# Substitutions in a nanobody directed at a DUF6917 domain-containing protein

The target, a DUF6917 domain-containing protein from Actinomycetes (possibly one domain of it): MRDNGSKREVTGTLVKVLAYRQDDRGRCLETFTSRCVRTGEIHELVTTTDTDPEAPIGPVGFLGFAEIDRAGVLDRGDEVWIGTKLLGTVLGFDASHFPDQHAILIHNGRTITGEDVGLEPEQQVRFRAW

The starting binder, a nanobody: EVQLVESGGGLVQPGGSLTLSCAASGSTSSIVGMAWYRQAPGKKRELVAGINYFGRTKYMDSVKGRFTISRDNAKNSVYLQMNSLRAEDTAVYYCTAFEGVTSKDDEIEYWGQGTLVTVSS

The two are predicted to dock like this:
């Protein structure tokens, strides 16, 4: 059974690429499975090997920061694309300590970084409903 | 490495129903989604339905309302419930699994060996 109706595609522009990994982020995700995002917000994009959104997040890889171009609602399970490449699916959300930005955690099964994928500033990020 | 084992194909009359199953084993934690493709003789493979780890689904237009994809994460399995089958649904059905990209290379797909579905009176 589908648990959501249709929605517009959220898009963003990559404004900074990261190459850092962290073995243990140590934070639990927000309990909500959705997040409203507005144009101009900057969100950190982070990959993880974790699949359990209710457990503290362990190892992560940092993709970068994206500025939201088309506002909308992000849901757990949304696909994250750059060009024709599927980076993973949204696992959940947490509050970022740097700067006062929220992070979007992406399940990829690995701790990939923006450098690993060859990301560059100004590439379009698309968050698509499955 | 991921291995996919399909089952449930067979012969069915038009209007009938069939359930396909696919079990994934191996390094399954990297899978971001699974799907069913089909290929009829002389045709290109086409996506039938997909489902990601978190239960979001997508379907080709011609099967919407007739086919339902579902998953059981504990068993690393996906199912395709096919109802109101038609002759044009006759094909070999393939279970697939995807990992997201890990480098500049494209994402990795794993494929099962296929299971034949024949819809014939």
């Amino acid at each position: 059974m589908r648990d959501n109706g249709s929605k517009r595609e959220v898009t963003g522009t990559l404004v900074k690429v990261l190459a850092y990994r962290q073995d243990d982020r140590g934070r639990c995700l927000e309990t909500f499975t959705s997040r409203c995002v507005r144009t101009g917000e900057i969100h950190e994009l982070v990959t993880t090997t974790d699949t359990d959104p209710e457990a503290p997040i362990g190892p992560v890889g940092f993709l970068g920061f994206a500025e939201i171009d088309r506002a909308g609602v992000l849901d757990r399970g949304d696909e994250v694309w750059i060009g024709t490449k599927l980076l993973g699916t949204v696992l959940g959300f947490d509050a970022s300590h740097f700067p006062d930005q929220h992070a979007i955690l992406i399940h990829n099964g690995r701790t990939i970084t923006g450098e690993d994928v060859g990301l560059e500033p100004e590439q379009q990020v698309r968050f698509r409903a499955w | 490495e991921v291995q996919l084992v399909e089952s449930g194909g067979g012969l069915v009359q038009p209007g009938g129903s069939l359930t396909l199953s696919c079990a994934a084993s191996g390094s399954t934690s990297s899978i971001v989604g699974m799907a069913w493709y089909r290929q009829a003789p002389g045709k290109k493979r086409e996506l039938v339905a997909g489902i990601n780890y978190f239960g979001r689904t997508k379907y080709m237009d011609s099967v919407k309302g007739r086919f339902t994809i579902s998953r059981d994460n504990a068993k690393n399995s996906v199912y395709l419930q096919m109802n109101s089958l038609r002759a044009e649904d006759t094909a070999v059905y393939y279970c697939t699994a995807f990992e997201g990209v890990t480098s500049k290379d494209d994402e990795i797909e794993y494929w099962g060996q296929g299971t034949l579905v024949t819809v014939s009176s």

The site centres on the target's strand residues Lys85 to Leu91, together with Gly77, Trp81 and His107. Loops supply Arg76, Asn108, Arg110 and Trp130, and a helix supplies Asp116 and Val117. Numbering is sequential along each chain and follows no antibody scheme.

All structures and binding effects here are computed, not measured. Each step is compared with the parent, the best design up to that point.

## CDR1 and the base of CDR2

Step 1. Binder Met34, in CDR1, has no lasting contact with the target. Is the M34I variant a weaker or stronger partner?

Prediction: Apparently neither, so the parent stays. Ile34 also makes no lasting contact, and one hydrophobic side chain probably stands in for the other within the nanobody.

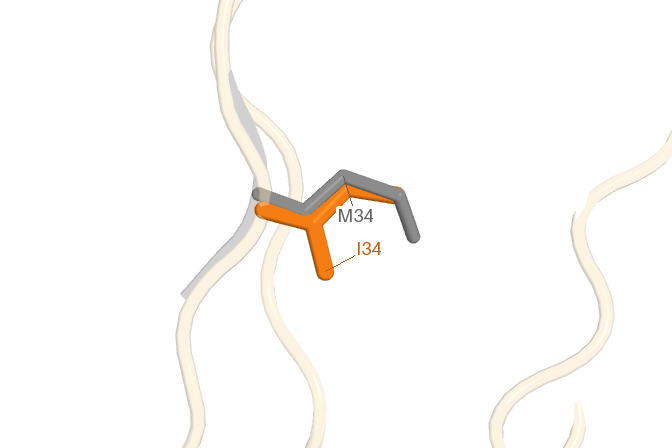
M34I, with no target residue near enough to draw; close-ups show the old side chain in gray, the new one in orange and target residues in blue. Each close-up shows one of several predicted models, with close polar atoms joined by dashes; the discussion ignores those that don't recur across predictions.

Step 2. Binder Ile31 only grazes target His107, and Met34 lies off the interface. What does I31N/M34Q do to the interaction?

Prediction: It loosens the modelled interaction greatly, and the pair is dropped. The variant cannot be placed reliably on the target. Two polar replacements may undermine the hydrophobic support of CDR1, but their effects cannot be separated.

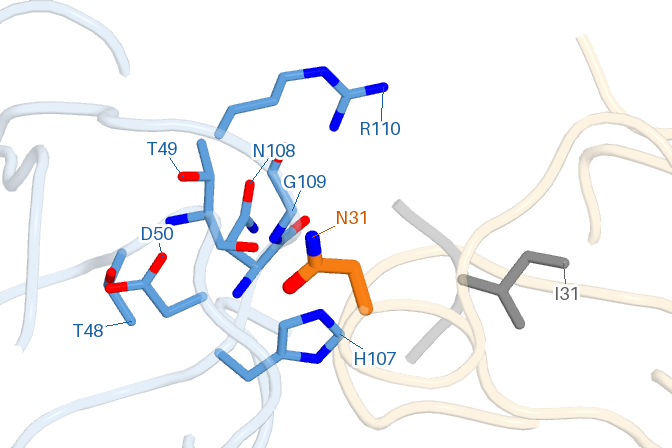
I31N, with the variant laid onto the parent's pose, near target Asp50, His107, Asn108 and Arg110.

Step 3. Binder Ile51, in CDR2, brushes target Trp130. Does binding go down after I51Y?

Prediction: Yes, it is expected to go down, and Ile51 stays. No dependable bound arrangement emerges, so contacts cannot explain the loss. The larger ring may fit poorly at the base of the loop.

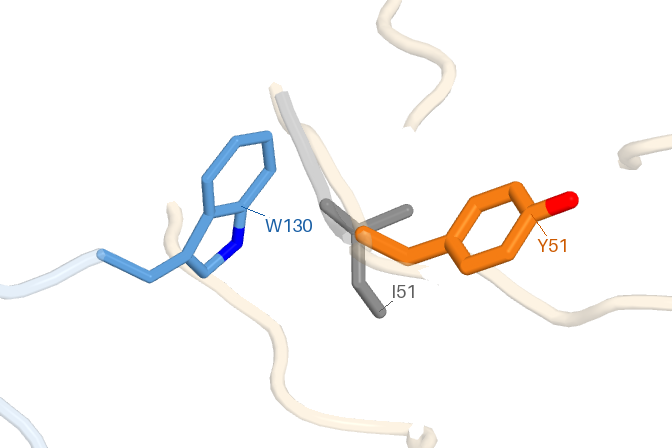
I51Y beside target Trp130.

## CDR3 along the target's strand

Step 4. Binder Phe98, in CDR3, makes no sustained target contact. Is F98L worth synthesizing if the goal is tighter binding?

Prediction: Yes, likely so. Computed binding improves, and F98L joins the parent. Leu98 lightly touches target Glu79, Leu86 and Trp130. Such faint contacts hardly explain the gain, though a smaller side chain may let CDR3 settle more comfortably.

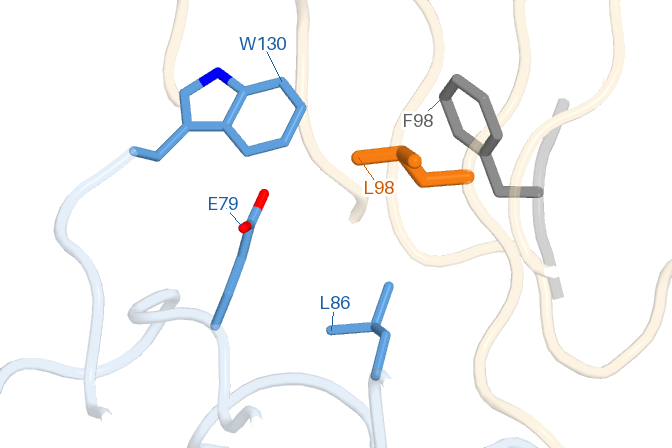
F98L with target Glu79, Leu86 and Trp130.

Step 5. Binder Val101 rests against target Lys85 and Val117, while its backbone hydrogen-bonds to target Asn108 and the backbone of Leu86. Does V101D leave affinity intact?

Prediction: No, predicted affinity drops sharply, and the parent is kept. The variant has no reliable placement. Carboxylates are costly to strip of water, and this one would probably be partly buried near target Leu87 and Val117, a cost that nearby Lys85 seems unable to repay.

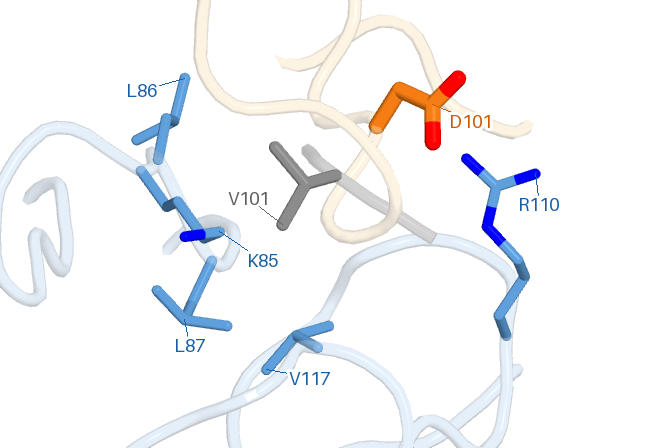
V101D among target Lys85, Leu86, Leu87, Arg110 and Val117.

## Around target Asn108

Step 6. Binder Ser30 hydrogen-bonds to the backbone of target Asn108. Does S30G make a weaker or stronger partner?

Prediction: Neither, it appears, and Ser30 stays. Gly30 loses the bond and only skims target Asn108 and Arg110. The bond probably adds little, as is common where water can take its place.

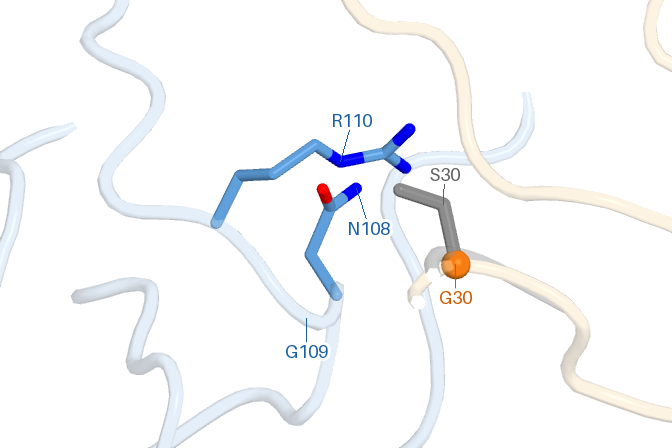
S30G next to target Asn108, Gly109 and Arg110.

Step 7. Binder Val101 lies against target Lys85 and Val117, with backbone bonds to Leu86 and Asn108. What does V101I do to the interaction?

Prediction: It loosens the computed interaction and is not kept. Ile101 adds packing against target Leu86 and Leu87 and retains the Leu86 bond, but loses the one to Asn108. The extra bulk may push the binder's backbone out of position, outweighing the added packing.

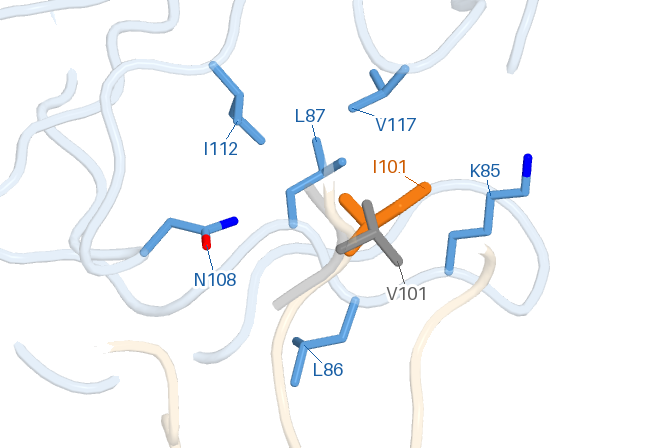
V101I with target Lys85, Leu86, Leu87, Asn108 and Val117.

Step 8. Binder Val32, in CDR1, sits against target Gly88 and Thr89. Does binding fall after V32Q?

Prediction: No, it is predicted to rise, and V32Q is carried forward. Gln32 contacts target Leu86, Gly88 and His107, and hydrogen-bonds to the backbones of Thr89 and Asn108 and to the Thr89 side chain. Its length and amide tip likely let it satisfy polar groups that valine cannot.

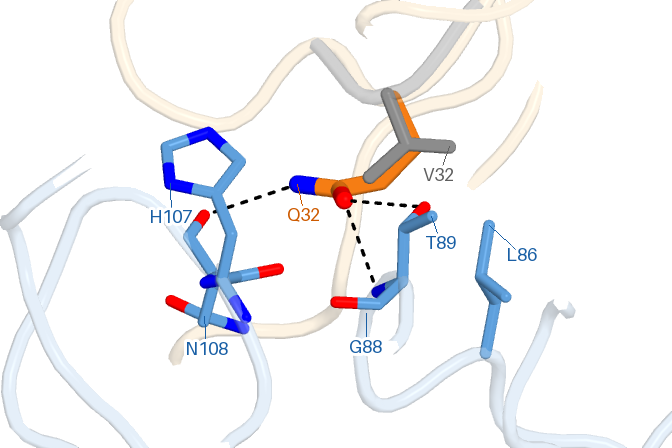
V32Q with target Leu86, Gly88, Thr89, His107 and Asn108.

## The CDR1 and CDR2 face

Step 9. Binder Asn52 hydrogen-bonds to the backbone of target Gly77 and leans on Trp130. Is N52Y worth making for tighter binding?

Prediction: No, it is expected to bind worse, so Asn52 stays. Tyr52 bonds to target Glu79 and lies against Glu79 and Trp130, but the Gly77 bond goes. Binder Gln32 and Phe54 also lose touch with target His107, and binder Arg56 loses its backbone bond to Trp130. The ring seems to win its contacts by displacing its neighbours.

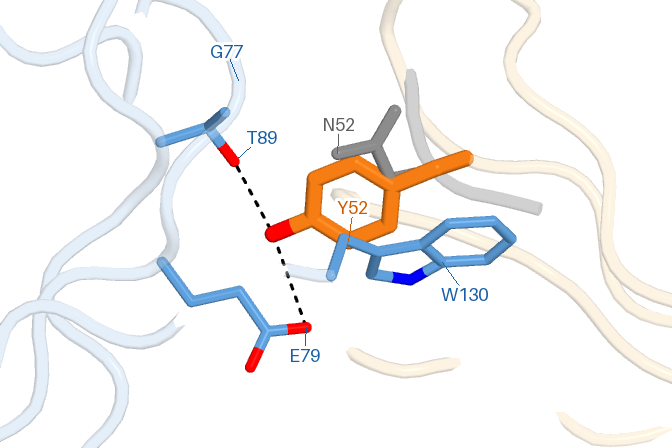
N52Y with target Gly77, Glu79, Thr89 and Trp130.

Step 10. Binder Ser30 holds its hydrogen bond to the backbone of target Asn108. Is affinity intact after S30N?

Prediction: No, modelled affinity drops, and Ser30 remains. Asn30 contacts target Asn108 and Gly109 and hydrogen-bonds to both. However, binder Gln32 loses its contact with target His107 and its bond to Asn108, and binder Lys104 loses a backbone bond to target Lys85. Unlike glycine, asparagine needs extra room, which may disturb more valuable interactions.

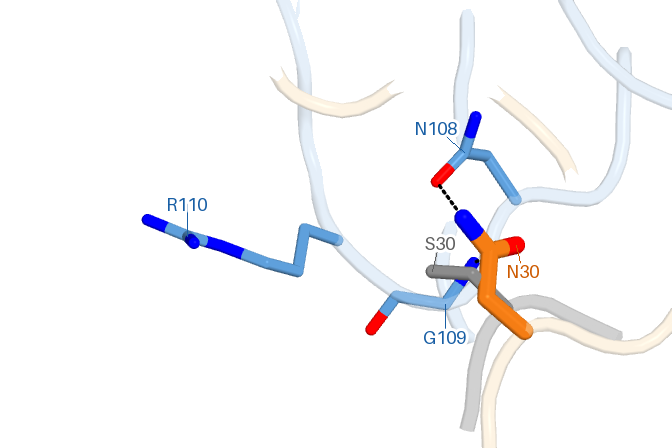
S30N beside target Asn108, Gly109 and Arg110.

Step 11. Binder Phe54 nestles among target Arg76, Gly77, Thr89, Leu91 and His107. Is the F54H variant a weaker or stronger partner?

Prediction: Apparently neither, and Phe54 is retained. His54 still meets target Arg76, Gly77 and Leu91, and hydrogen-bonds to Thr89 and the Val90 backbone. Binder Gln32 gains contact with target Thr89 and a bond to the His107 backbone. These gains plausibly offset the ring's lost packing against Thr89 and His107.

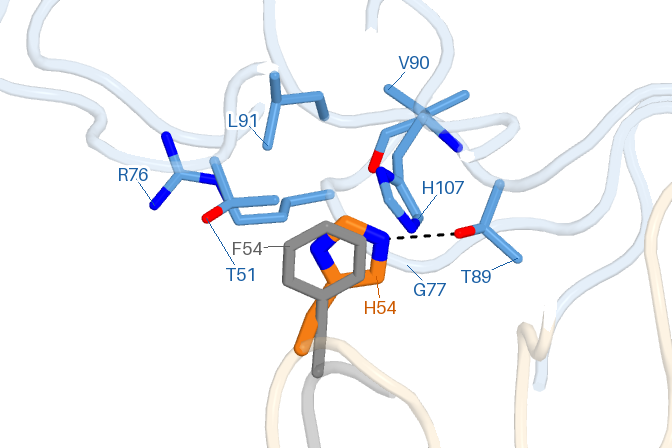
F54H among target Arg76, Gly77, Thr89, Val90, Leu91 and His107.

Step 12. Binder Tyr53 lies against target Thr51 and His107. What does Y53V do to the interaction?

Prediction: It tightens the modelled interaction, and Y53V enters the parent. Val53 contacts target Thr89 and His107, while binder Phe54 now also reaches target Thr51 and Val90. Binder Lys104 loses its backbone bond to target Lys85. The compact valine probably gives the neighbouring ring room to seat more fully.

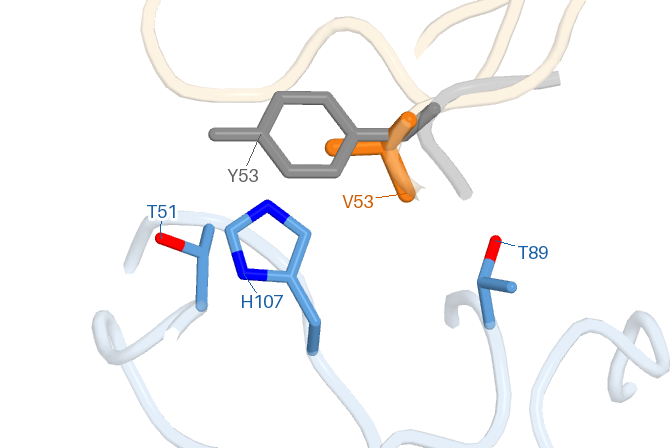
Y53V with target Thr51, Thr89 and His107.

Step 13. Binder Val53 now rests on target Thr89 and His107. Does binding go down with V53G?

Prediction: Yes, computed binding goes down, so Val53 stays. Gly53 has no lasting target contact, and binder Phe54 loses target Thr51. The position seems to need enough side chain to fill the space, and glycine may also make the loop too flexible.

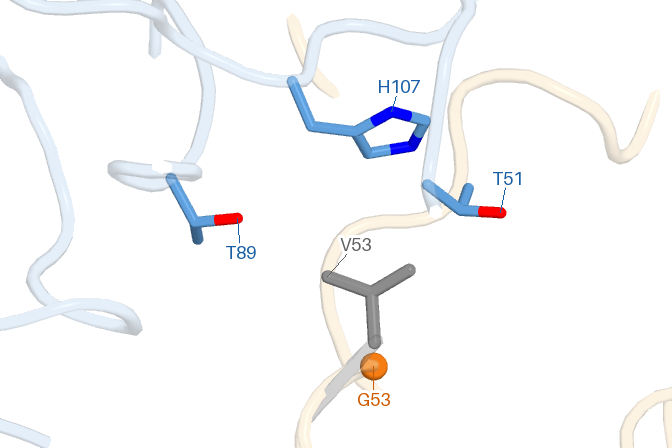
V53G with target Thr51, Thr89 and His107.

Step 14. Binder Arg56 lies against target Trp130 and bonds to it through its own backbone. Is R56N worth synthesizing for tighter binding?

Prediction: Probably not, as predicted binding looks unchanged, and the parent stands. Asn56 keeps both interactions and also touches target Met1. Binder Gln32 gains contact with target Asn108, while binder Asn52 loses its bond to target Gly77. The arginine's charge appears to matter little.

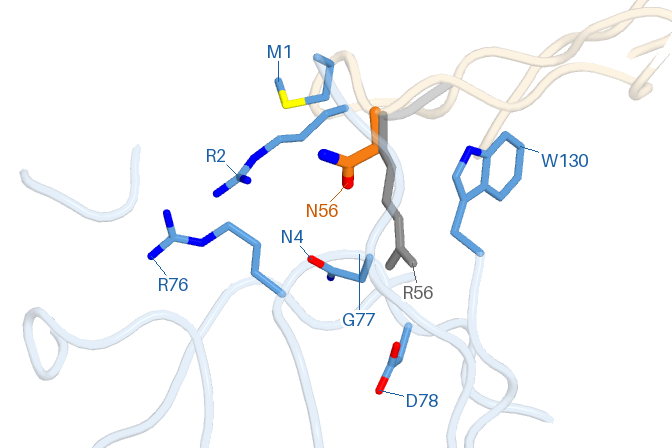
R56N near target Met1, Arg76, Gly77 and Trp130.

## CDR3 beside target Lys85 and Leu86

Step 15. Binder Val101 contacts target Lys85, Leu87 and Val117, with backbone bonds to Leu86 and Asn108. The binder's own Ile108 rests on target Trp81. Does V101S/I108Q leave affinity where it is?

Prediction: No, predicted affinity actually increases, and both substitutions are kept. Ser101 retains both backbone bonds and the Lys85 contact, while Gln108 trades Trp81 for a bond to the backbone of target Leu86. Target Lys85 gains bonds from the backbones of binder Ser103 and Lys104 and a salt bridge with binder Asp106, although binder Asn52 loses its bond to target Gly77. CDR3 may close more snugly around Lys85, but neither substitution can be credited alone.

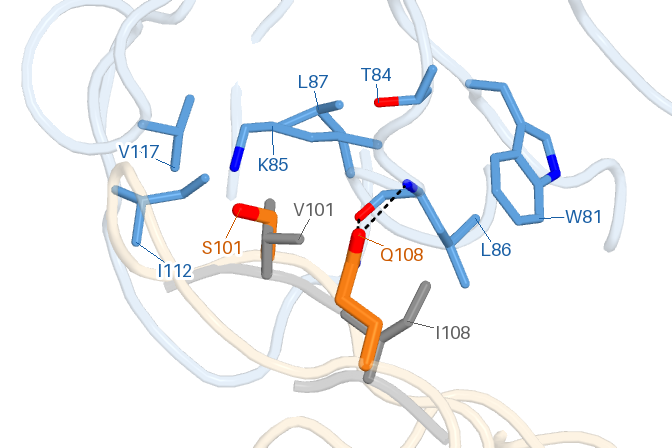
V101S/I108Q with target Trp81, Lys85, Leu86, Leu87 and Val117.

## The flank of CDR2

Step 16. Binder Tyr59 has no persistent target contact. Does Y59R give a weaker or stronger partner?

Prediction: Neither, it appears, and Tyr59 stays. Arg59 likewise finds no steady partner, so its charge probably lies too far from the interface to count.

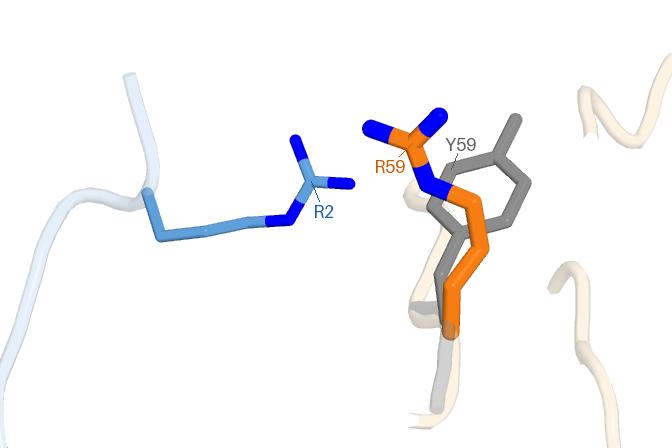
Y59R with target Arg2.

Step 17. Binder Thr57 just brushes target Trp130. What does T57S do to the interaction?

Prediction: Nothing notable. The modelled interaction holds, and the parent is unchanged. Ser57 grazes target Asp3 and Trp130, which suggests that threonine's methyl group contributes little.

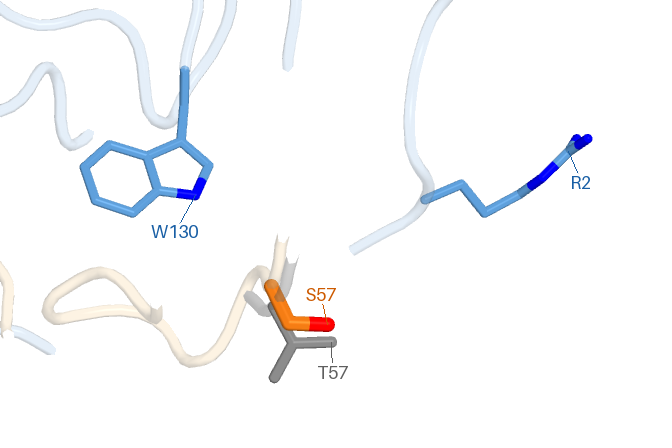
T57S near target Arg2 and Trp130.

## The whole interface

The best design of the series carries V32Q/Y53V/F98L/V101S/I108Q. It is predicted to bind far better than the start, with a confidently modelled interface.

Its sequence: EVQLVESGGGLVQPGGSLTLSCAASGSTSSIQGMAWYRQAPGKKRELVAGINVFGRTKYMDSVKGRFTISRDNAKNSVYLQMNSLRAEDTAVYYCTALEGSTSKDDEQEYWGQGTLVTVSS

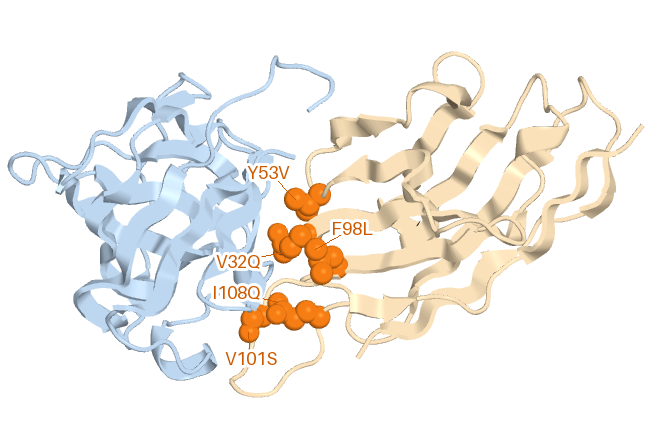
The final complex, with the target in pale blue, the binder in pale orange and side chains that differ from the start as orange spheres.

In CDR1 and CDR2, the predictions favor a binder that covers target Thr89 and His107 with both polar and nonpolar groups. Binder position 32 suits a long amide that reaches the target's backbone, and position 53 a compact hydrophobic side chain. Position 54 suits a ring beside target Arg76 and Leu91, with phenylalanine and histidine about equal.

In CDR3, they favor leucine over phenylalanine at 98, where it ends up against target Trp81 and Leu86. Binder position 101 does best with a small, uncharged residue that preserves the backbone bonds to target Leu86 and Asn108. Serine there, paired with glutamine at binder position 108, goes with a loop that engages target Lys85 through hydrogen bonds and a salt bridge.

The substitutions tried at binder positions 56, 57 and 59 make little predicted difference. The predictions argue against aspartate or added bulk at 101, tyrosine at 51 or 52, asparagine at 30, glycine at 53, and making 31 and 34 polar together. On this target, a larger side chain's new contacts seem unlikely to pay if they cost its neighbours theirs.